# Redesigning a minibinder against a putative Gordonia oxidoreductase

Our target was a putative oxidoreductase from Gordonia, possibly a single domain of it.

Target sequence: MATTTSPAGDSEVISGELYRDTLSRFCTGVAVITSMAHDETPVGLAVGSFTSVSLDPPLVAAFVAHTSTTFPRIAETGRFCANVLGHHQQEICRRFARSGGDKFAETNWSASEFGTARLDDAVAWIDAEIDSVQRLGDHDLVVGRVVELRVGDESHHPLVFYRSGFHSLVH

Starting binder: SYEEAERIFQNWAMSIPGNPFVEIDFDSPEAQALLREFAELLAEDPDAEEEFARAFNEWVGTPGGKGNPFDMLRLFLERMRRRR

Every structure and binding effect I describe came from computational prediction, not from measurement at the bench.

## 1. Positions 23 and 26

We began with E23->Y and F26->Y in the binder, a pair predicted to be strongly deleterious. The variant had no reliable pose. The original E23 hydrogen-bonded to target S68 and T70 and formed a salt bridge with K103, while binder F26 rested on target R98. Removing the glutamate's charge plausibly hurt, although either substitution could have been responsible.

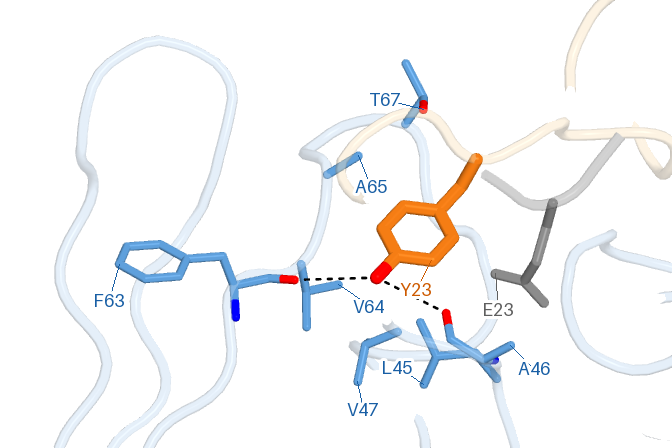
E23->Y near target L45, F63, A65 and T67, with the old side chain gray, the new one orange and target residues blue. Each close-up shows one of several predicted models, with close polar atoms joined by dashes; the discussion ignores those that don't recur across predictions.

## 2. Positions 7, 26 and 61

Next came R7->Y, F26->D and G61->W, which were heavily disfavored by the calculation. Again, the binder could not be placed with confidence. Tyrosine could not reproduce R7's salt bridge with target E91, and aspartate offered target R98 no ring to lie against. Tryptophan added bulk where glycine had grazed target G16 and E17.

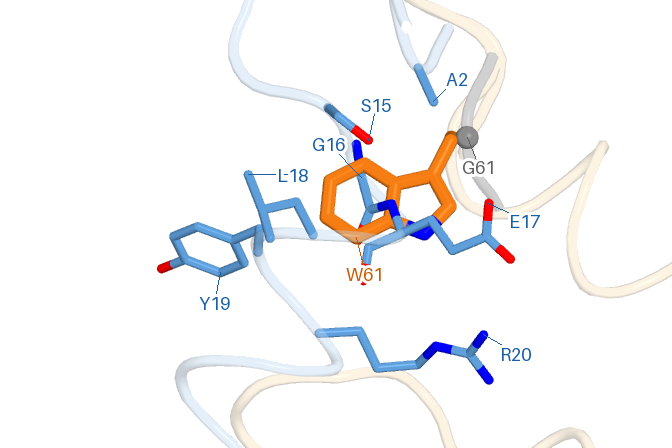
G61->W near target G16, E17 and R20, with the variant overlaid on the earlier design's pose.

## 3. Positions 12, 17 and 20

Together, W12->Y, P17->T and P20->L were expected to enhance affinity greatly. In the binder's loop, L20 traded proline's contact with target F161 for packing on F63 and H139, while T17 touched target Y19 and R20 more lightly than proline had. In the first helix, Y12 settled against target S164, and binder N11 gained a hydrogen bond to that serine's backbone.

Removing the prolines may have let the loop seat better, but no substitution was tested alone. All three were carried forward in the running best.

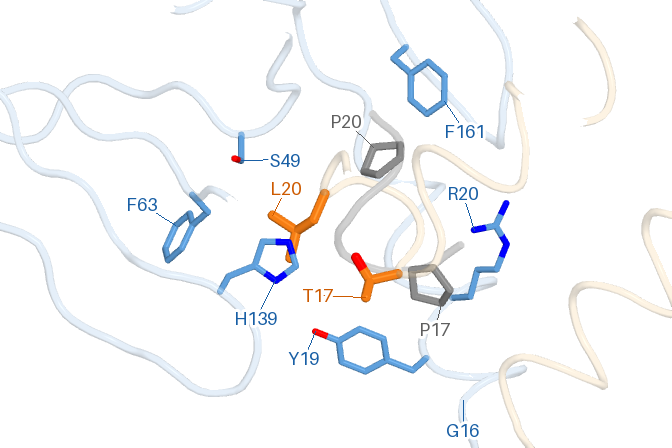
P17->T and P20->L among target Y19, R20, F63, H139 and F161.

## 4. Positions 17, 20 and 22

T17->K, L20->N and V22->P proved far inferior by the score. Binder K17 gained a salt bridge with target D138, but N20 lost leucine's contact with target F63, and P22 no longer packed on target A65. Binder N11 and Y12 also stopped packing on target S164. The new charge pair apparently could not offset the poorer fit.

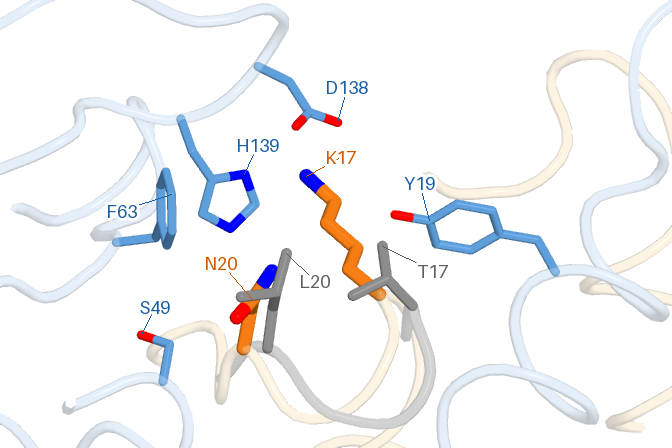
L20->N and T17->K beside target F63, D138 and H139.

## 5. Positions 10 and 22

Q10->R with V22->I was predicted to be very harmful, and no dependable complex emerged. Consider binder Q10, which had hydrogen-bonded to both the backbone and side chain of target R94. An arginine there would put like charges together, a possible cause, though the larger isoleucine near target A65 may also have mattered.

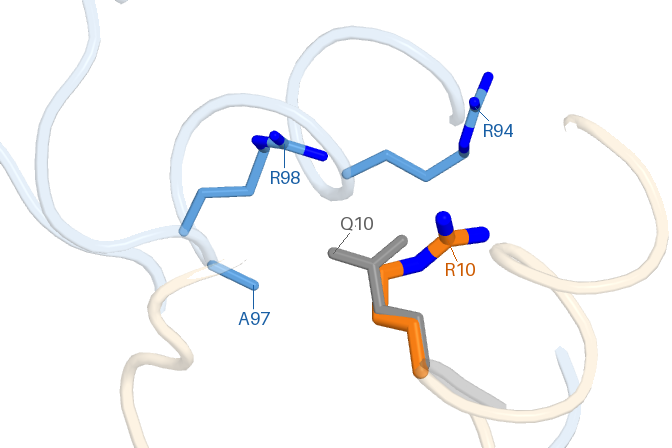
Q10->R next to target R94, A97 and R98.

## 6. Positions 7, 10 and 11

R7->E, Q10->N and N11->K were expected to reduce affinity sharply. The pose was uncertain, so we can only reason from the running best, where all three binder residues hydrogen-bonded to target R94. The substitutions put an acid opposite target E91, shortened the amide at position 10 and brought a positive lysine toward target R94.

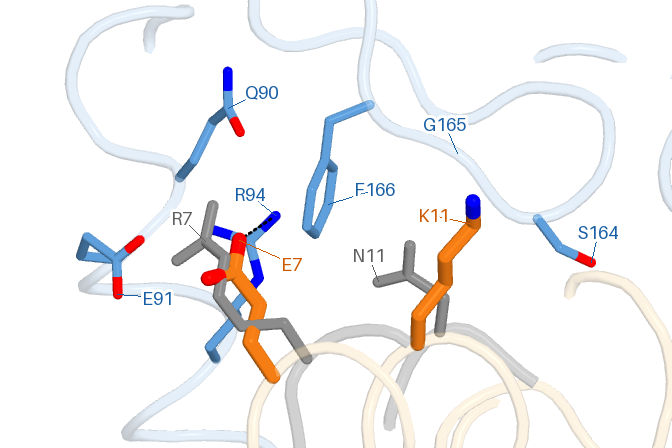
R7->E and N11->K near target E91, R94 and S164.

## 7. Positions 16 and 22

The pair I16->K and V22->A was predicted to be beneficial. Binder K16 kept isoleucine's backbone hydrogen bond to target R20. Binder A22 only brushed target A65 and A97, whereas valine had packed on A65, and binder L20 now reached target S49 as well. Perhaps the loop settled differently, but the contacts offered no clear explanation. Both substitutions joined the running best.

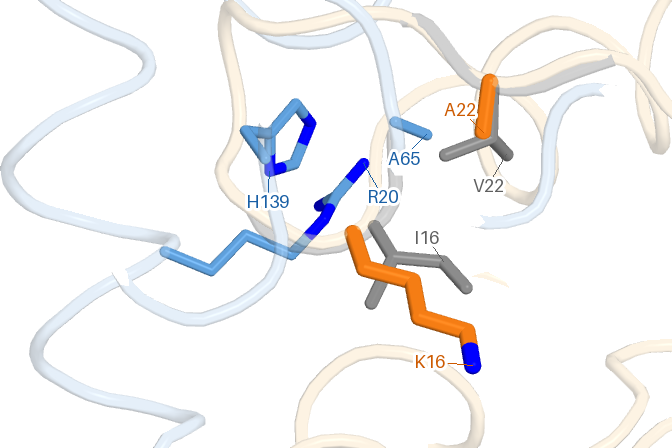
V22->A and I16->K with target R20, A65 and H139.

## 8. Positions 15 and 58

S15->A and E58->R were predicted to be neutral. Like serine, binder A15 packed on target F161 and bonded to target R20 through its backbone, so the hydroxyl seemed dispensable. Position 58 only skimmed target E17, whichever charge it carried. The running best stayed unchanged.

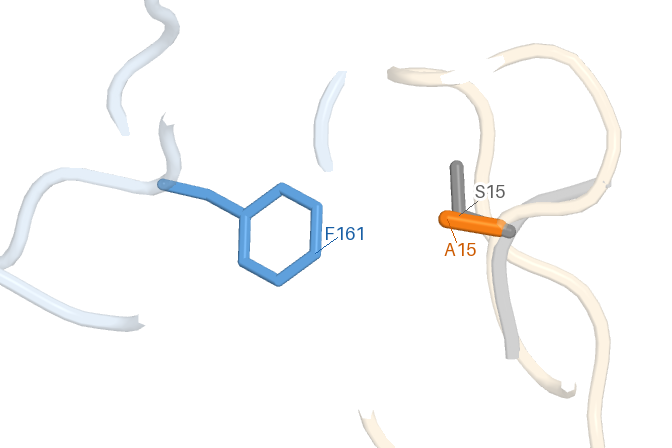
S15->A beside target F161.

## 9. Positions 15, 43 and 58

S15->A and E58->R returned with A43->E, and the combination was predicted to be harmless, though no better than the running best. Binder positions 15 and 58 behaved as before. Position 43, in the second helix, made no lasting target contact as either residue, which probably explained its indifference. None was kept.

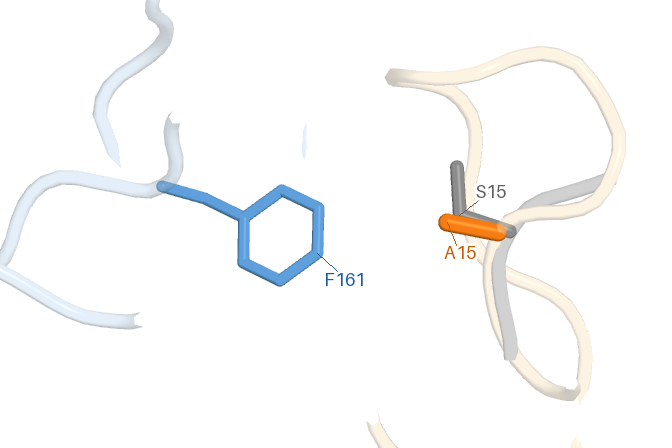
S15->A next to target F161.

## 10. Positions 19 and 23

The calculation strongly disfavored N19->L with E23->Y, and gave no trustworthy pose. Binder N19 had hydrogen-bonded to the backbone of target L23, something a leucine side chain cannot do. Notice also that both variants carrying E23->Y fared this way, which suggested, without proving, that the glutamate's polar network mattered.

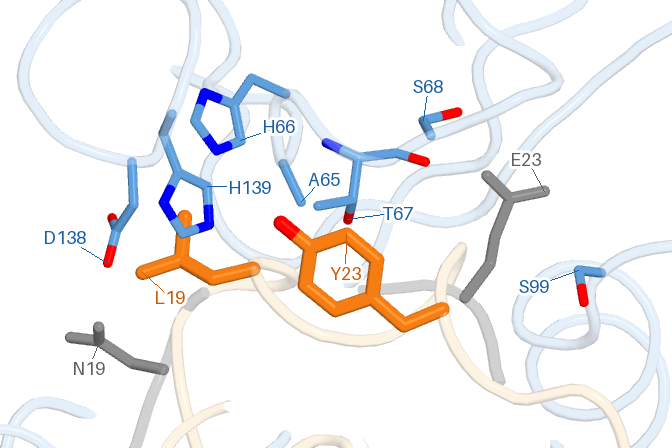
E23->Y and N19->L near target S68, S99 and H139, with the variant superimposed on the earlier design's pose.

## 11. Positions 6, 20 and 22

E6->D, L20->S and A22->S were expected to reduce affinity. Binder D6 preserved the salt bridge with target R98, although binder D27 lost its own, and S22 remained at the margin near target A65. Binder S20 hydrogen-bonded to target H139 but gave up leucine's packing on S49, F63 and H139. As with asparagine, a polar residue here seemed a poor exchange.

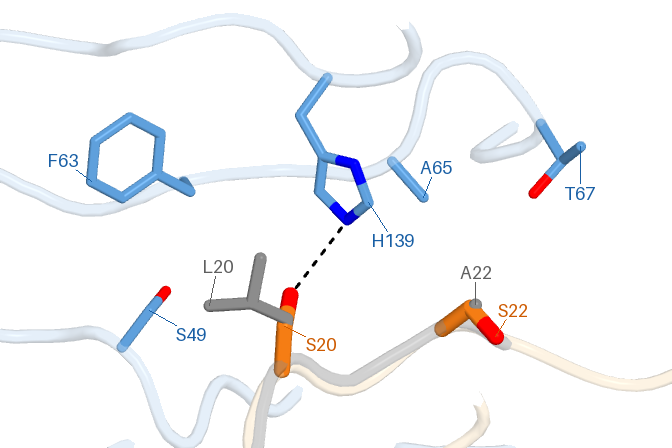
L20->S and A22->S among target S49, F63, A65 and H139.

## 12. Positions 14, 15 and 56

M14->V, S15->D and F56->E were predicted to be highly deleterious. The shorter binder V14 lost methionine's contact with target F166. Binder D15 exchanged its contacts with target R20 and F161 for a hydrogen bond to H139. In the third helix, E56 formed a salt bridge with target R20, where phenylalanine had packed. Once more, new polar contacts apparently failed to repay lost packing.

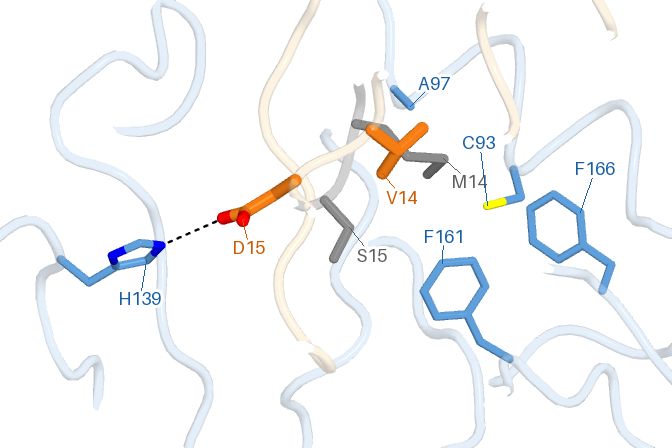
M14->V and S15->D near target H139, F161 and F166.

## 13. Positions 22 and 56

With A22->M and F56->Q, the variant was much inferior by the score. Methionine, like alanine, made only glancing contact with target A65 and A97. Glutamine, however, lost the ring's hold on target R20, and binder N11 let go of target S164. That made F56->Q the likelier cause, though it was not isolated.

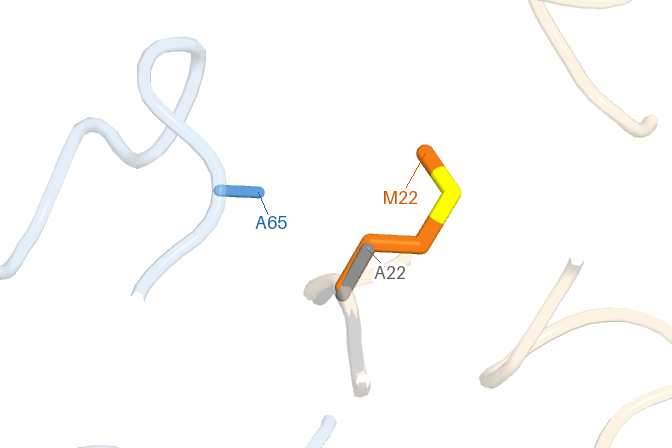
A22->M beside target A65.

## 14. Positions 21 and 24

F21->H and I24->W were predicted to be severely harmful. Binder F21 had nestled among target V30, A46, V47, G48 and F161, a largely nonpolar pocket. The more polar histidine left it to lie against target H139. Binder W24 kept the backbone pairing with target S99 but lost that with A97, so both substitutions may have contributed.

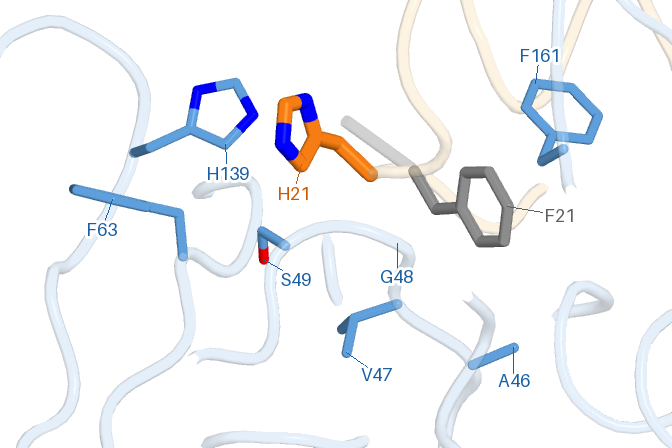
F21->H among target A46, V47, G48, H139 and F161.

## 15. Positions 22 and 58

A22->E with E58->N came out about level by the score and was not retained. Binder E22 lightly touched target A65, T67 and A97, while N58 stayed at the fringe by target E17. Since glutamate was tolerated in this pair, position 22 did not appear to demand a small residue.

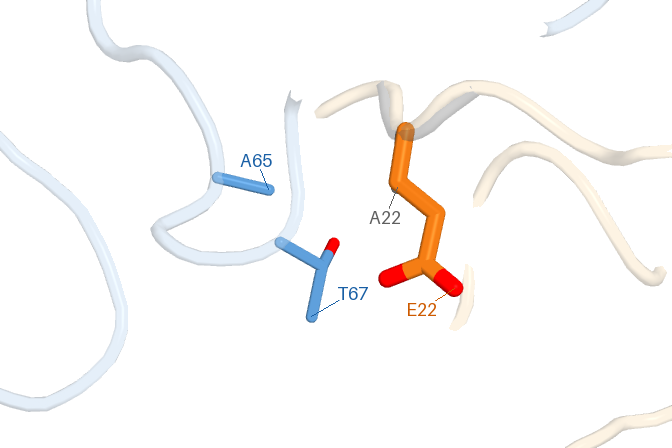
A22->E near target A65 and T67.

## 16. Positions 21, 56 and 58

F21->L, F56->R and E58->D were expected to reduce affinity substantially. Binder L21 stayed in the pocket but no longer reached target V30. Binder R56 scarcely met target R20, which shares its charge, and D58 had no steady contact. Given the earlier tolerance at position 58, the lost aromatic rings were the more plausible causes.

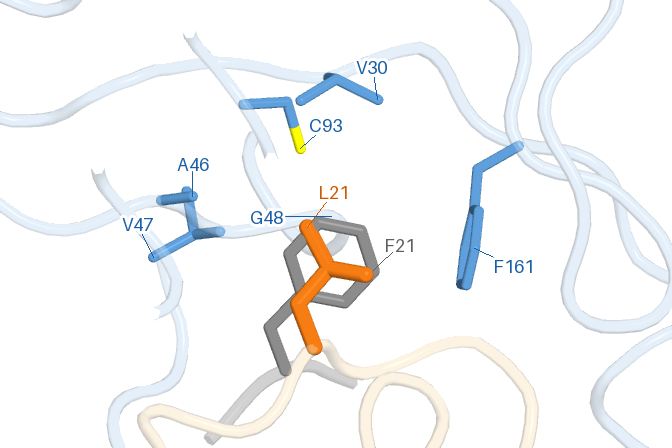
F21->L among target V30, A46, V47, G48 and F161.

## What the predictions favored

The overall best was variant 7, carrying W12->Y, I16->K, P17->T, P20->L and V22->A. It was far superior to the start by the score, and its interface was modelled with confidence.

Final binder: SYEEAERIFQNYAMSKTGNLFAEIDFDSPEAQALLREFAELLAEDPDAEEEFARAFNEWVGTPGGKGNPFDMLRLFLERMRRRR

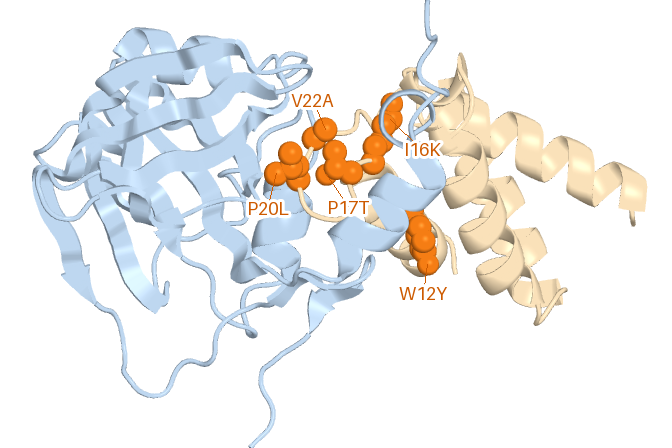
The final complex, with the target pale blue, the binder pale orange and side chains that differ from the start as orange spheres.

So what did this target want? Substitutions always came in groups, so these remain inferences. In the binder's loop, the predictions favored phenylalanine at 21 for the pocket around target V30 and F161, and leucine at 20 against target F63 and H139. They favored glutamate at 23 facing target S68, T70 and K103, with binder I24 pairing backbones with target A97 and S99, and binder N19 bonding to the backbone of target L23.

In the helices, they favored binder R7, Q10 and N11 around target E91 and R94, the long M14 on target F166, and the aromatic F56 on target R20. Binder E6, F26 and D27 surrounded target R98 with acids and a ring. Binder positions 43 and 58 looked permissive, and 15 accepted alanine.

The predictions argued against tyrosine at binder position 23, against placing like charges together, and above all against trading nonpolar packing at binder positions 20, 21 or 56 for a polar side chain, even one that gained a hydrogen bond or salt bridge.